Scientist: An arginine sits on a strand of our target, a histidine kinase from Actinomycetaceae, near a patch of phenylalanines. The binder is a nanobody, and numbering runs sequentially along each chain.

The target sequence: MSDAPAILPVDLDRIERALRDVGTHPRPSASNPTQLQVRLGSDLFFVSLSEGDDPWLTVSAARLITRLFSRQAGTLIERANQWNAQRVTPTAFVQTDAQDRSFVFTRLRVSTAHGLSDAQLRTNVNVGLKGGRQALDFIDGVSQPPATTAPTSQRAESDDVS

The starting binder: QVQLQESGGGLVQAGGSLRLSCAASERLDSLDLMGWFRQAPGREREFLAQIVIWNGATYYAESVKDRTTISRDNAKNTVYLEMNNLNADDTGIYFCAAVRFNIDDFSVEFRYWGQGTQVTVSS

In silico complex, binder last:
Amino acid sequence: MSDAPAILPVDLDRIERALRDVGTHPRPSASNPTQLQVRLGSDLFFVSLSEGDDPWLTVSAARLITRLFSRQAGTLIERANQWNAQRVTPTAFVQTDAQDRSFVFTRLRVSTAHGLSDAQLRTNVNVGLKGGRQALDFIDGVSQPPATTAPTSQRAESDDVS
Amino acid sequence: QVQLQESGGGLVQAGGSLRLSCAASERLDSLDLMGWFRQAPGREREFLAQIVIWNGATYYAESVKDRTTISRDNAKNTVYLEMNNLNADDTGIYFCAAVRFNIDDFSVEFRYWGQGTQVTVSS
């Protein structure tokens, strides 16, 4: 009973330590003092804590999709829908610009209203990092090429009217 | 706010090469993407190339990919554009631009722009 891990309020210093503890090198964001950035391979992660009485820990990732077979917007959106349908977190999003450059983003959010132990904090940042990278890899097709039956429909969009 | 300054423009002979520099007012690793665009008189601004700052991955417009290279030097906070085999259609103002991803709306638009540098290709 006296060995129970301490549940403490979450702050940016604790988040930074948790990120270093899982083997990353967080850096402060130049544009947002409440945000840390982590780079892993081809991916950039954003880690932040919202303000207020119920702060949210957010772990987000981004990847530019540069491979030809992965750049078909319909395929990317269908794979993001498959990911989101199979996983509670992180959630995945696809955006494409006027030059047909596609980006995949992920987001994990966790309430910190009741605090977290150091172990819980490390687990949540690690889930955001590893889950985000897994989502990016799945949607990008690095571990699985796009399926020959990949639909052009966006399942999340097709359910809007329901 | 990050400021971008292009240099290296001027008069270039047809068949020649150019090398443009874009100096950033802060560390490159505070930015996510950098790229080059150009605008010929009376034409819309045209994307040429981009580079992902933290890992060096590049993407090129199809029209110029076989003669164009984008690169970076993190120690100098500078991104470069090299283009070979120039012709008159390459005349225009060349702009450096950057993206800092916005986590709230996941914006990927180039929002920071240099003032541009003129490149004129003569026969």
């Amino acid at each position: 009973m006296s060995d129970a891990p301490a549940i403490l309020p979450v702050d940016l210093d604790r988040i930074e330590r948790a990120l270093r503890d899982v083997g990353t090198h967080p850096r402060p964001s130049a544009s947002n003092p409440t945000q840390l950035q982590v780079r892993l391979g081809s991916d950039l992660f954003f880690v932040s804590l919202s303000e207020g009485d119920d702060p949210w820990l957010t772990v987000s990732a981004a990847r530019l999709i540069t491979r030809l077979f992965s750049r078909q917007a319909g395929t990317l959106i269908e794979r993001a829908n498959q990911w989101n349908a199979q996983r509670v977190t992180p959630t995945a999003f696809v955006q494409t610009d006027a030059q047909d450059r596609s980006f995949v983003f992920t987001r994990l959010r966790v309430s910190t209203a009741h605090g977290l132990s150091d172990a819980q904090l490390r687990t949540n940042v690690n889930v955001g990092l590893k889950g985000g990278r897994q989502a990016l890899d799945f949607i990008d097709g690095v571990s699985q090429p796009p399926a020959t039956t990949a639909p052009t429909s966006q399942r999340a969009e097709s359910d809007d009217v329901s | 706010q990050v400021q971008l300054q292009e240099s290296g423009g001027g008069l270039v002979q047809a068949g020649g090469s150019l090398r443009l520099s874009c100096a950033a007012s802060e560390r490159l690793d505070s930015l996510d993407l950098m790229g080059w665009f150009r605008q010929a008189p009376g034409r819309e601004r045209e994307f040429l190339a981009q580079i992902v700052i933290w890992n060096g991955a590049t993407y090129y417009a199809e029209s110029v990919k076989d003669r164009t290279t984008i690169s970076r030097d993190n120690a100098k906070n500078t991104v470069y554009l090299e283009m070979n085999n120039l012709n008159a259609d390459d005349t225009g103002i060349y702009f450096c631009a950057a993206v800092r991803f916005n986590i709230d709306d996941f914006s990927v638009e180039f929002r920071y722009w240099g003032q541009g540098t003129q490149v004129t290709v003569s026969s």

Colleague: That is the target's Arg101, and the patch comprises Phe46, Phe93, Phe103 and Phe105. Every structure and binding effect here comes from a prediction model, not from laboratory measurement.

Scientist: Each step alters the running best, initially the starting binder. In its CDR3 loop, Phe110 rests against target Arg101. Is phenylalanine 110 to tyrosine harmful or helpful?

Colleague: Neither, the predictions suggest, so phenylalanine stays. The tyrosine only grazes Arg101, while binder Val108 picks up target Asp97, perhaps an even trade.

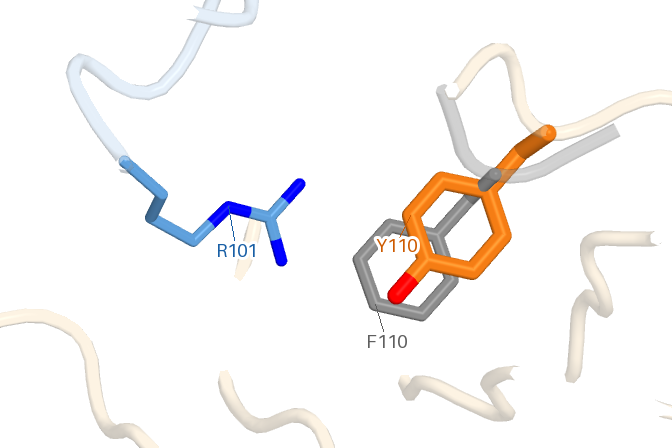
Phenylalanine 110 to tyrosine beside target Arg101, with the old side chain gray, the new one orange and the target blue. Each close-up shows one of several predicted models, with close polar atoms joined by dashes; the discussion ignores those that don't recur across predictions.

Scientist: Asp32, in CDR1, just brushes target Leu44. Could you say whether aspartate 32 to serine is favourable?

Colleague: Yes, it is predicted to be favourable, and it enters the running best. Serine makes no lasting contact with the target, so the contacts don't explain the gain.

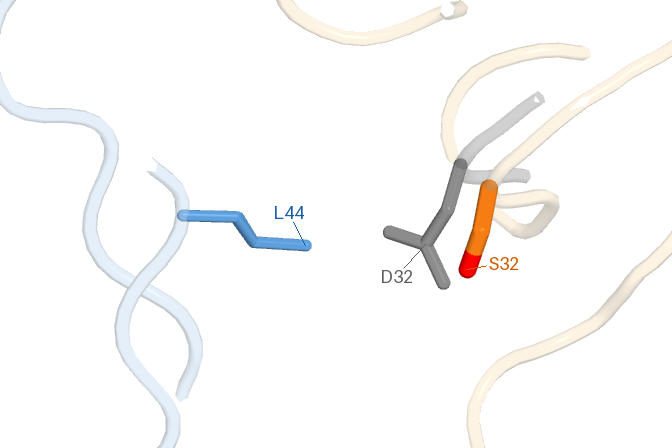
Aspartate 32 to serine, with target Leu44.

Scientist: Asn102, in CDR3, has no stable partner on the target. What would you expect asparagine 102 to aspartate to do to binding?

Colleague: Probably nothing; the two designs are modelled as about equal, and asparagine stays. Aspartate finds no partner either, which may be why.

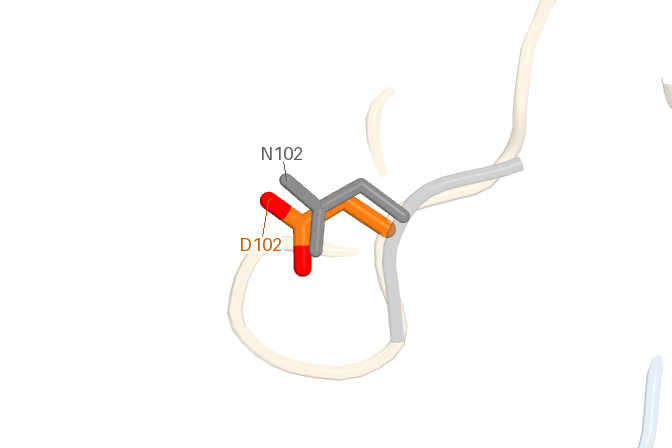
Asparagine 102 to aspartate, with no target residue near enough to draw.

Scientist: Gln50, in CDR2, lies against target Arg101 and hydrogen-bonds to it. Is binding gained or reduced with glutamine 50 to aspartate?

Colleague: Gained, by a large predicted margin, and the change is kept. Asp50 forms a salt bridge with Arg101, while binder Phe110 loses its contact with that arginine. Pairing opposite charges probably outweighs the lost packing.

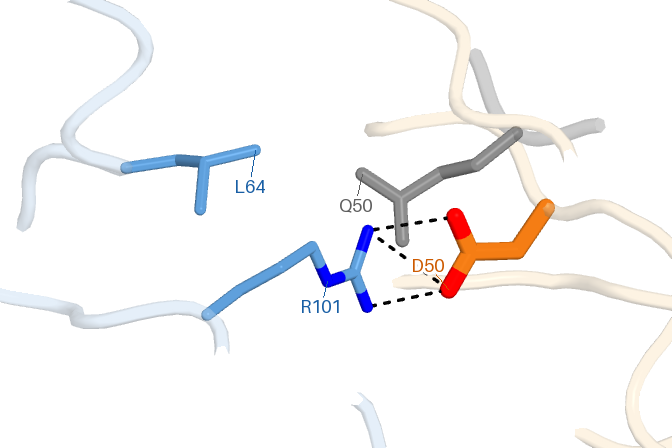
Glutamine 50 to aspartate, with target Leu64 and Arg101.

Scientist: Starting from that salt bridge, what does aspartate 50 to proline do to affinity?

Colleague: It lowers computed affinity, so aspartate stays. Proline merely skims target Leu64. Nearby binder residues gain packing, but binder Phe101 loses target Phe46 and Phe105. The missing charge is a likely cause.

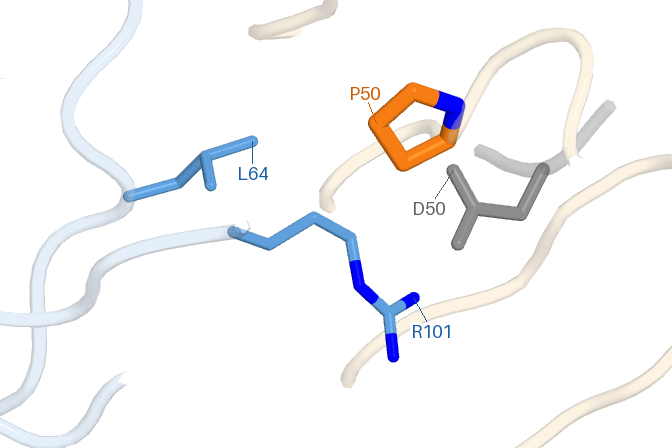
Aspartate 50 to proline, with target Leu64 and Arg101.

Scientist: Arg100, in CDR3, touches target Ser31 and hydrogen-bonds to it. Is arginine 100 to glycine harmful or helpful?

Colleague: Very harmful in the prediction, and it is dropped. Glycine has no steady hold on the target. Binder Glu26 now meets Ser31, and binder Phe101 trades target Phe103 for Leu44. Besides removing a hydrogen bond, glycine may loosen the loop that covers the phenylalanine patch.

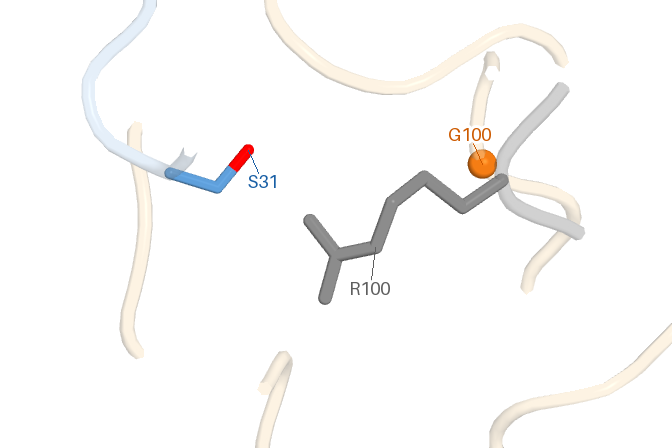
Arginine 100 to glycine, with target Ser31.

Scientist: Leu33, in CDR1, leans on target Phe103. Is leucine 33 to valine a favourable change?

Colleague: No, it is modelled as unfavourable, so leucine remains. Valine scarcely reaches target Arg101 and Phe103, and binder Asp50 now sits near the like charge of target Asp97. Valine is probably too short to fill the space.

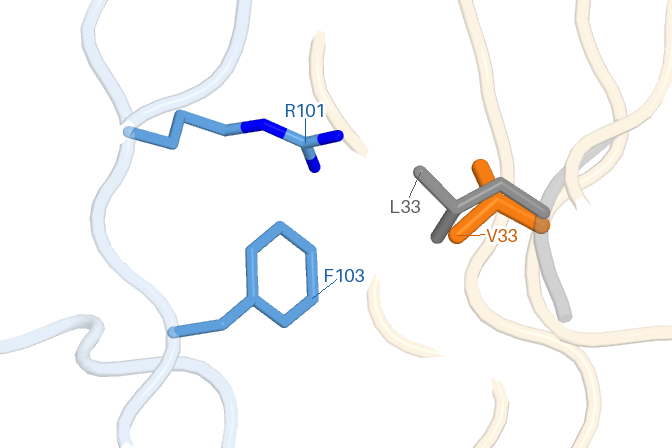
Leucine 33 to valine, with target Arg101 and Phe103.

Scientist: Phe106, in CDR3, nestles against target Phe93, Phe105 and Arg107. What would you expect from phenylalanine 106 to leucine?

Colleague: Weaker binding is expected, and the running best stands. Leucine keeps both phenylalanines but loses Arg107, suggesting that a smaller hydrophobic group covers too little of this surface.

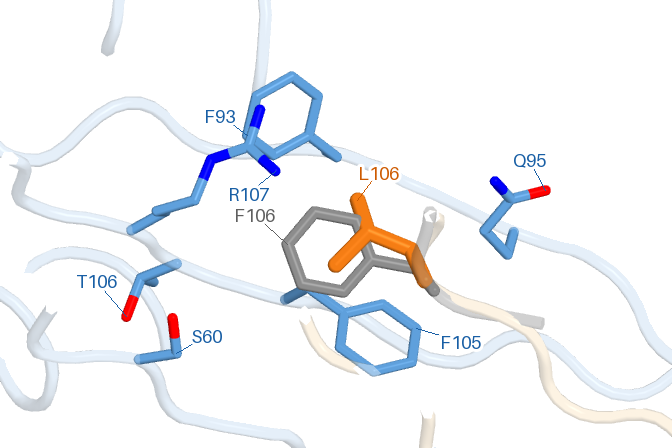
Phenylalanine 106 to leucine, with target Phe93, Phe105 and Arg107.

Scientist: With the binder's ring back against those partners, is binding gained or reduced with phenylalanine 106 to arginine?

Colleague: Reduced, as computed, so it is discarded. Of those partners, arginine retains only Phe93. Binder Ile103 gains target Phe105, while binder Phe101 loses target Phe46. A flexible positive side chain may fit poorly so near the target's own Arg107.

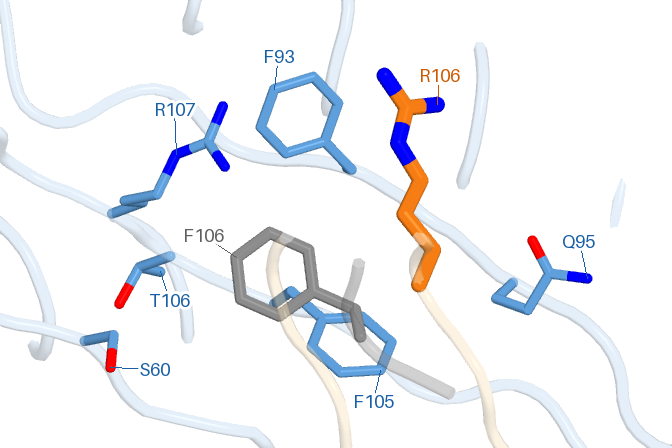
Phenylalanine 106 to arginine, with target Phe93, Phe105 and Arg107.

Scientist: From the same starting contacts, what does phenylalanine 106 to isoleucine do to affinity?

Colleague: It lowers predicted affinity and is not kept. The residue makes a backbone hydrogen bond to target Gln95 and still touches Phe105, but lets go of Phe93 and Arg107. A branched side chain seems unable to replace a broad, flat ring.

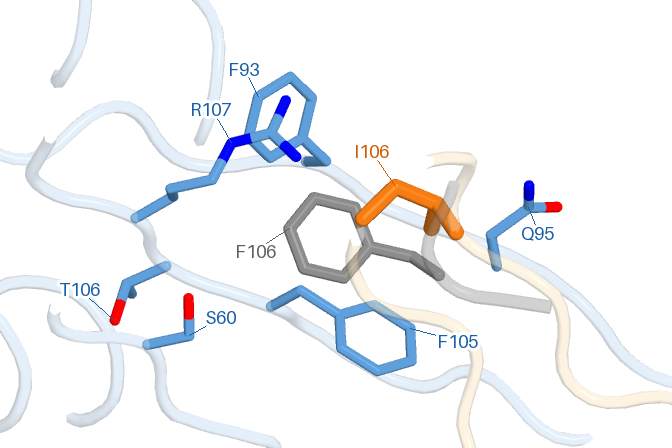
Phenylalanine 106 to isoleucine, with target Phe93, Gln95, Phe105 and Arg107.

Scientist: Again beside target Phe93, Phe105 and Arg107, is phenylalanine 106 to tyrosine harmful or helpful?

Colleague: Helpful, by prediction, and it joins the running best. Tyrosine keeps those partners, reaches target Phe46 and Ser60, hydrogen-bonds to Ser60 and makes a backbone hydrogen bond to Gln95. The ring probably preserves the packing while its hydroxyl suits the serine.

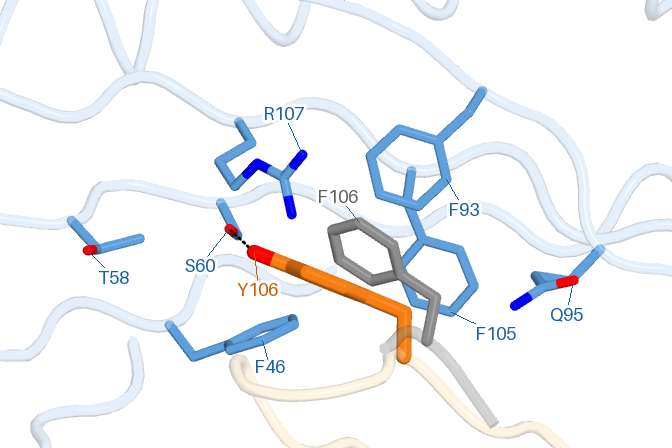
Phenylalanine 106 to tyrosine, with target Phe46, Ser60, Phe93, Gln95, Phe105 and Arg107.

Scientist: Trp54, in CDR2, lies across target Arg39, Asp43 and Leu44 and hydrogen-bonds to the backbone of Ser42. Could you say whether tryptophan 54 to aspartate is favourable?

Colleague: No, it is predicted to be strongly unfavourable, so tryptophan stays. Aspartate forms a salt bridge with Arg39, but the binder shifts position: its Asn55 loses target Ser42 and its Val108 loses target Gln95. A charge pair apparently cannot replace the large ring that helps seat this loop.

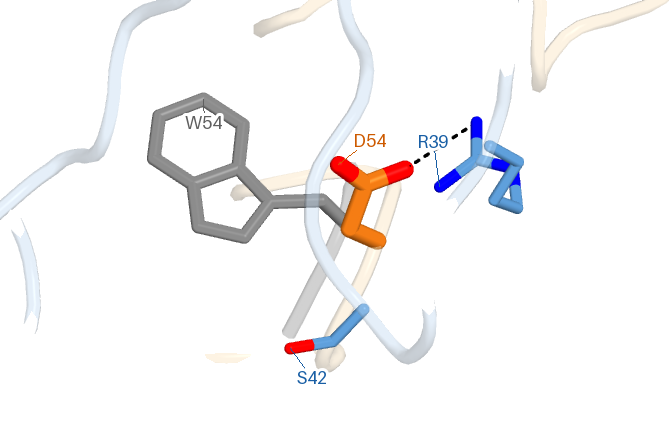
Tryptophan 54 to aspartate, with target Arg39 and Ser42 and the old binder laid onto the new pose.

Scientist: Tyr59, also in CDR2, currently rests on target Leu64 and Thr66. What would you expect from tyrosine 59 to asparagine?

Colleague: Much weaker modelled binding, so tyrosine is retained. Asparagine contacts target Arg101 instead, and is probably too small and polar to cover what the ring does.

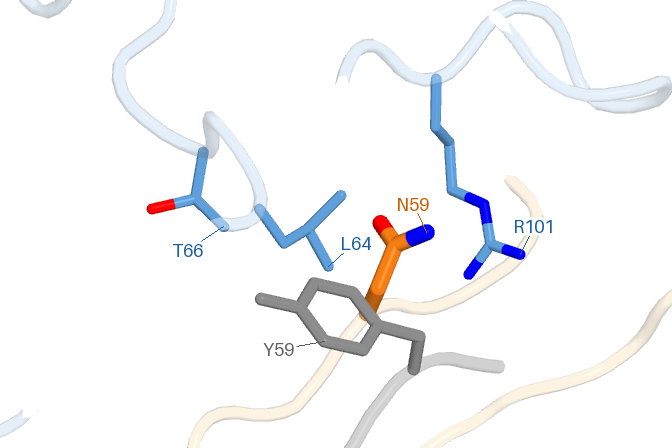
Tyrosine 59 to asparagine, with target Leu64, Thr66 and Arg101.

Scientist: Binder Asp50 still pairs with target Arg101. Is binding gained or reduced with aspartate 50 to asparagine?

Colleague: Greatly reduced in the prediction, and the change is dropped. The salt bridge becomes a hydrogen bond, and extra packing by binder Phe47, Val52 and Ile103 does not make up for it. Asparagine has nearly aspartate's shape, so this points to the charge itself.

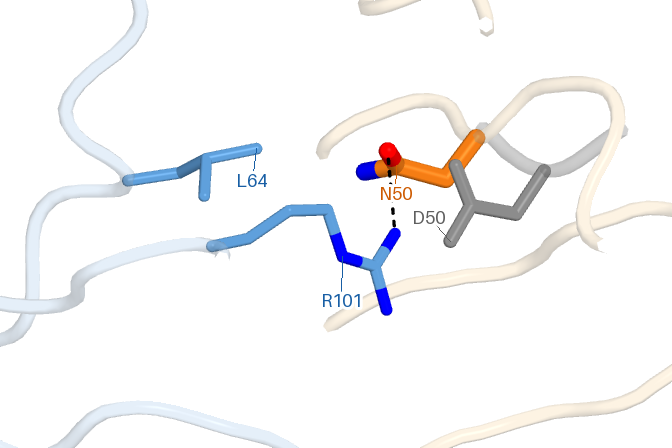
Aspartate 50 to asparagine, with target Leu64 and Arg101.

Scientist: At that same salt bridge, what does aspartate 50 to tyrosine do to affinity?

Colleague: Computed affinity falls sharply, so aspartate remains. Tyrosine settles against target Leu64, and binder Tyr106 loses its backbone bond to target Gln95. Bulk seems no substitute for a negative charge facing Arg101.

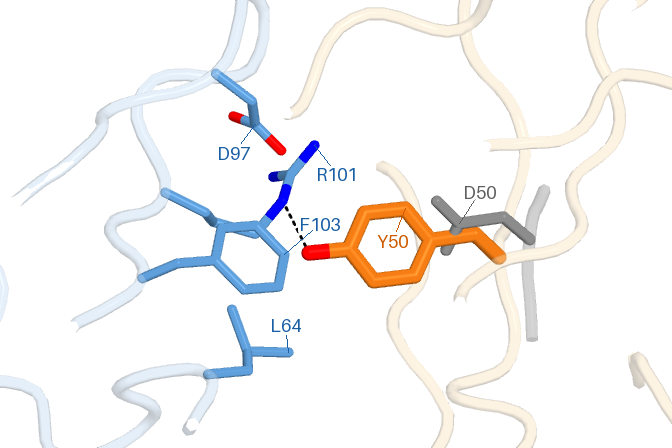
Aspartate 50 to tyrosine, with target Leu64, Asp97, Arg101 and Phe103.

Scientist: Ile103, in CDR3, sits against target Phe46 and Thr58. Is isoleucine 103 to valine harmful or helpful?

Colleague: Helpful, as modelled, and it is kept. Valine holds both partners and adds target Ser48, while binder Arg27 gains a hydrogen bond to the backbone of target Pro28. The smaller side chain may let the loop sit more snugly.

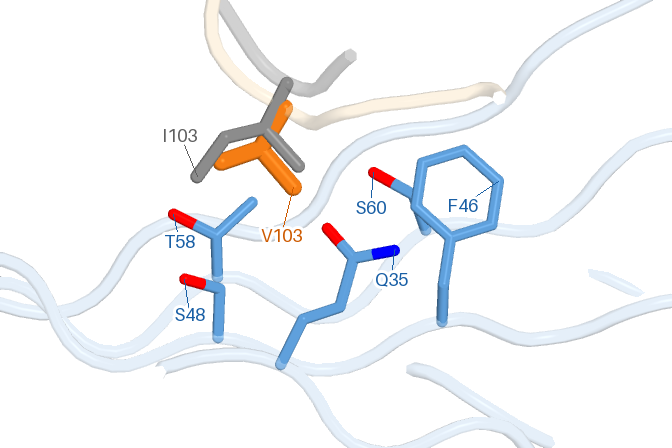
Isoleucine 103 to valine, with target Phe46, Ser48 and Thr58.

Scientist: Which design is best overall?

Colleague: The one carrying Ser32, Asp50, Val103 and Tyr106. It is predicted to be far better than the start, with a confidently modelled interface.

Its sequence: QVQLQESGGGLVQAGGSLRLSCAASERLDSLSLMGWFRQAPGREREFLADIVIWNGATYYAESVKDRTTISRDNAKNTVYLEMNNLNADDTGIYFCAAVRFNVDDYSVEFRYWGQGTQVTVSS

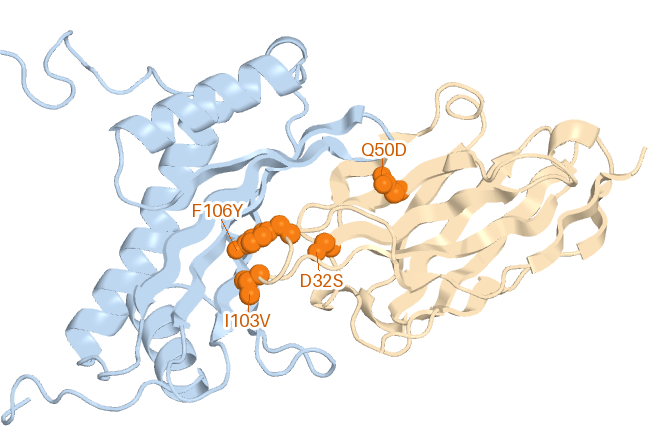
The whole final complex, with the target pale blue, the binder pale orange and the side chains that differ from the start as orange spheres.

Scientist: So what does this target want from a binder?

Colleague: The predictions favour a negative charge at binder position 50, facing target Arg101. They favour hydrophobic cover over the phenylalanine patch, supplied by binder Leu33, Phe101, Val103, Tyr106 and Val108, although Phe101 and Val108 are implicated by their contacts alone. Position 106 does best with an aromatic ring whose hydroxyl can reach target Ser60, and position 103 with a compact valine. The binder's large rings at 54 and 59 and its Arg100 are worth keeping, and serine is preferred to aspartate at 32 for no clear reason.

They argue against removing the charge at 50, shortening Leu33, putting glycine at 100, or giving up the rings at 54, 59 and 106, even where the replacement offers a new salt bridge or hydrogen bond.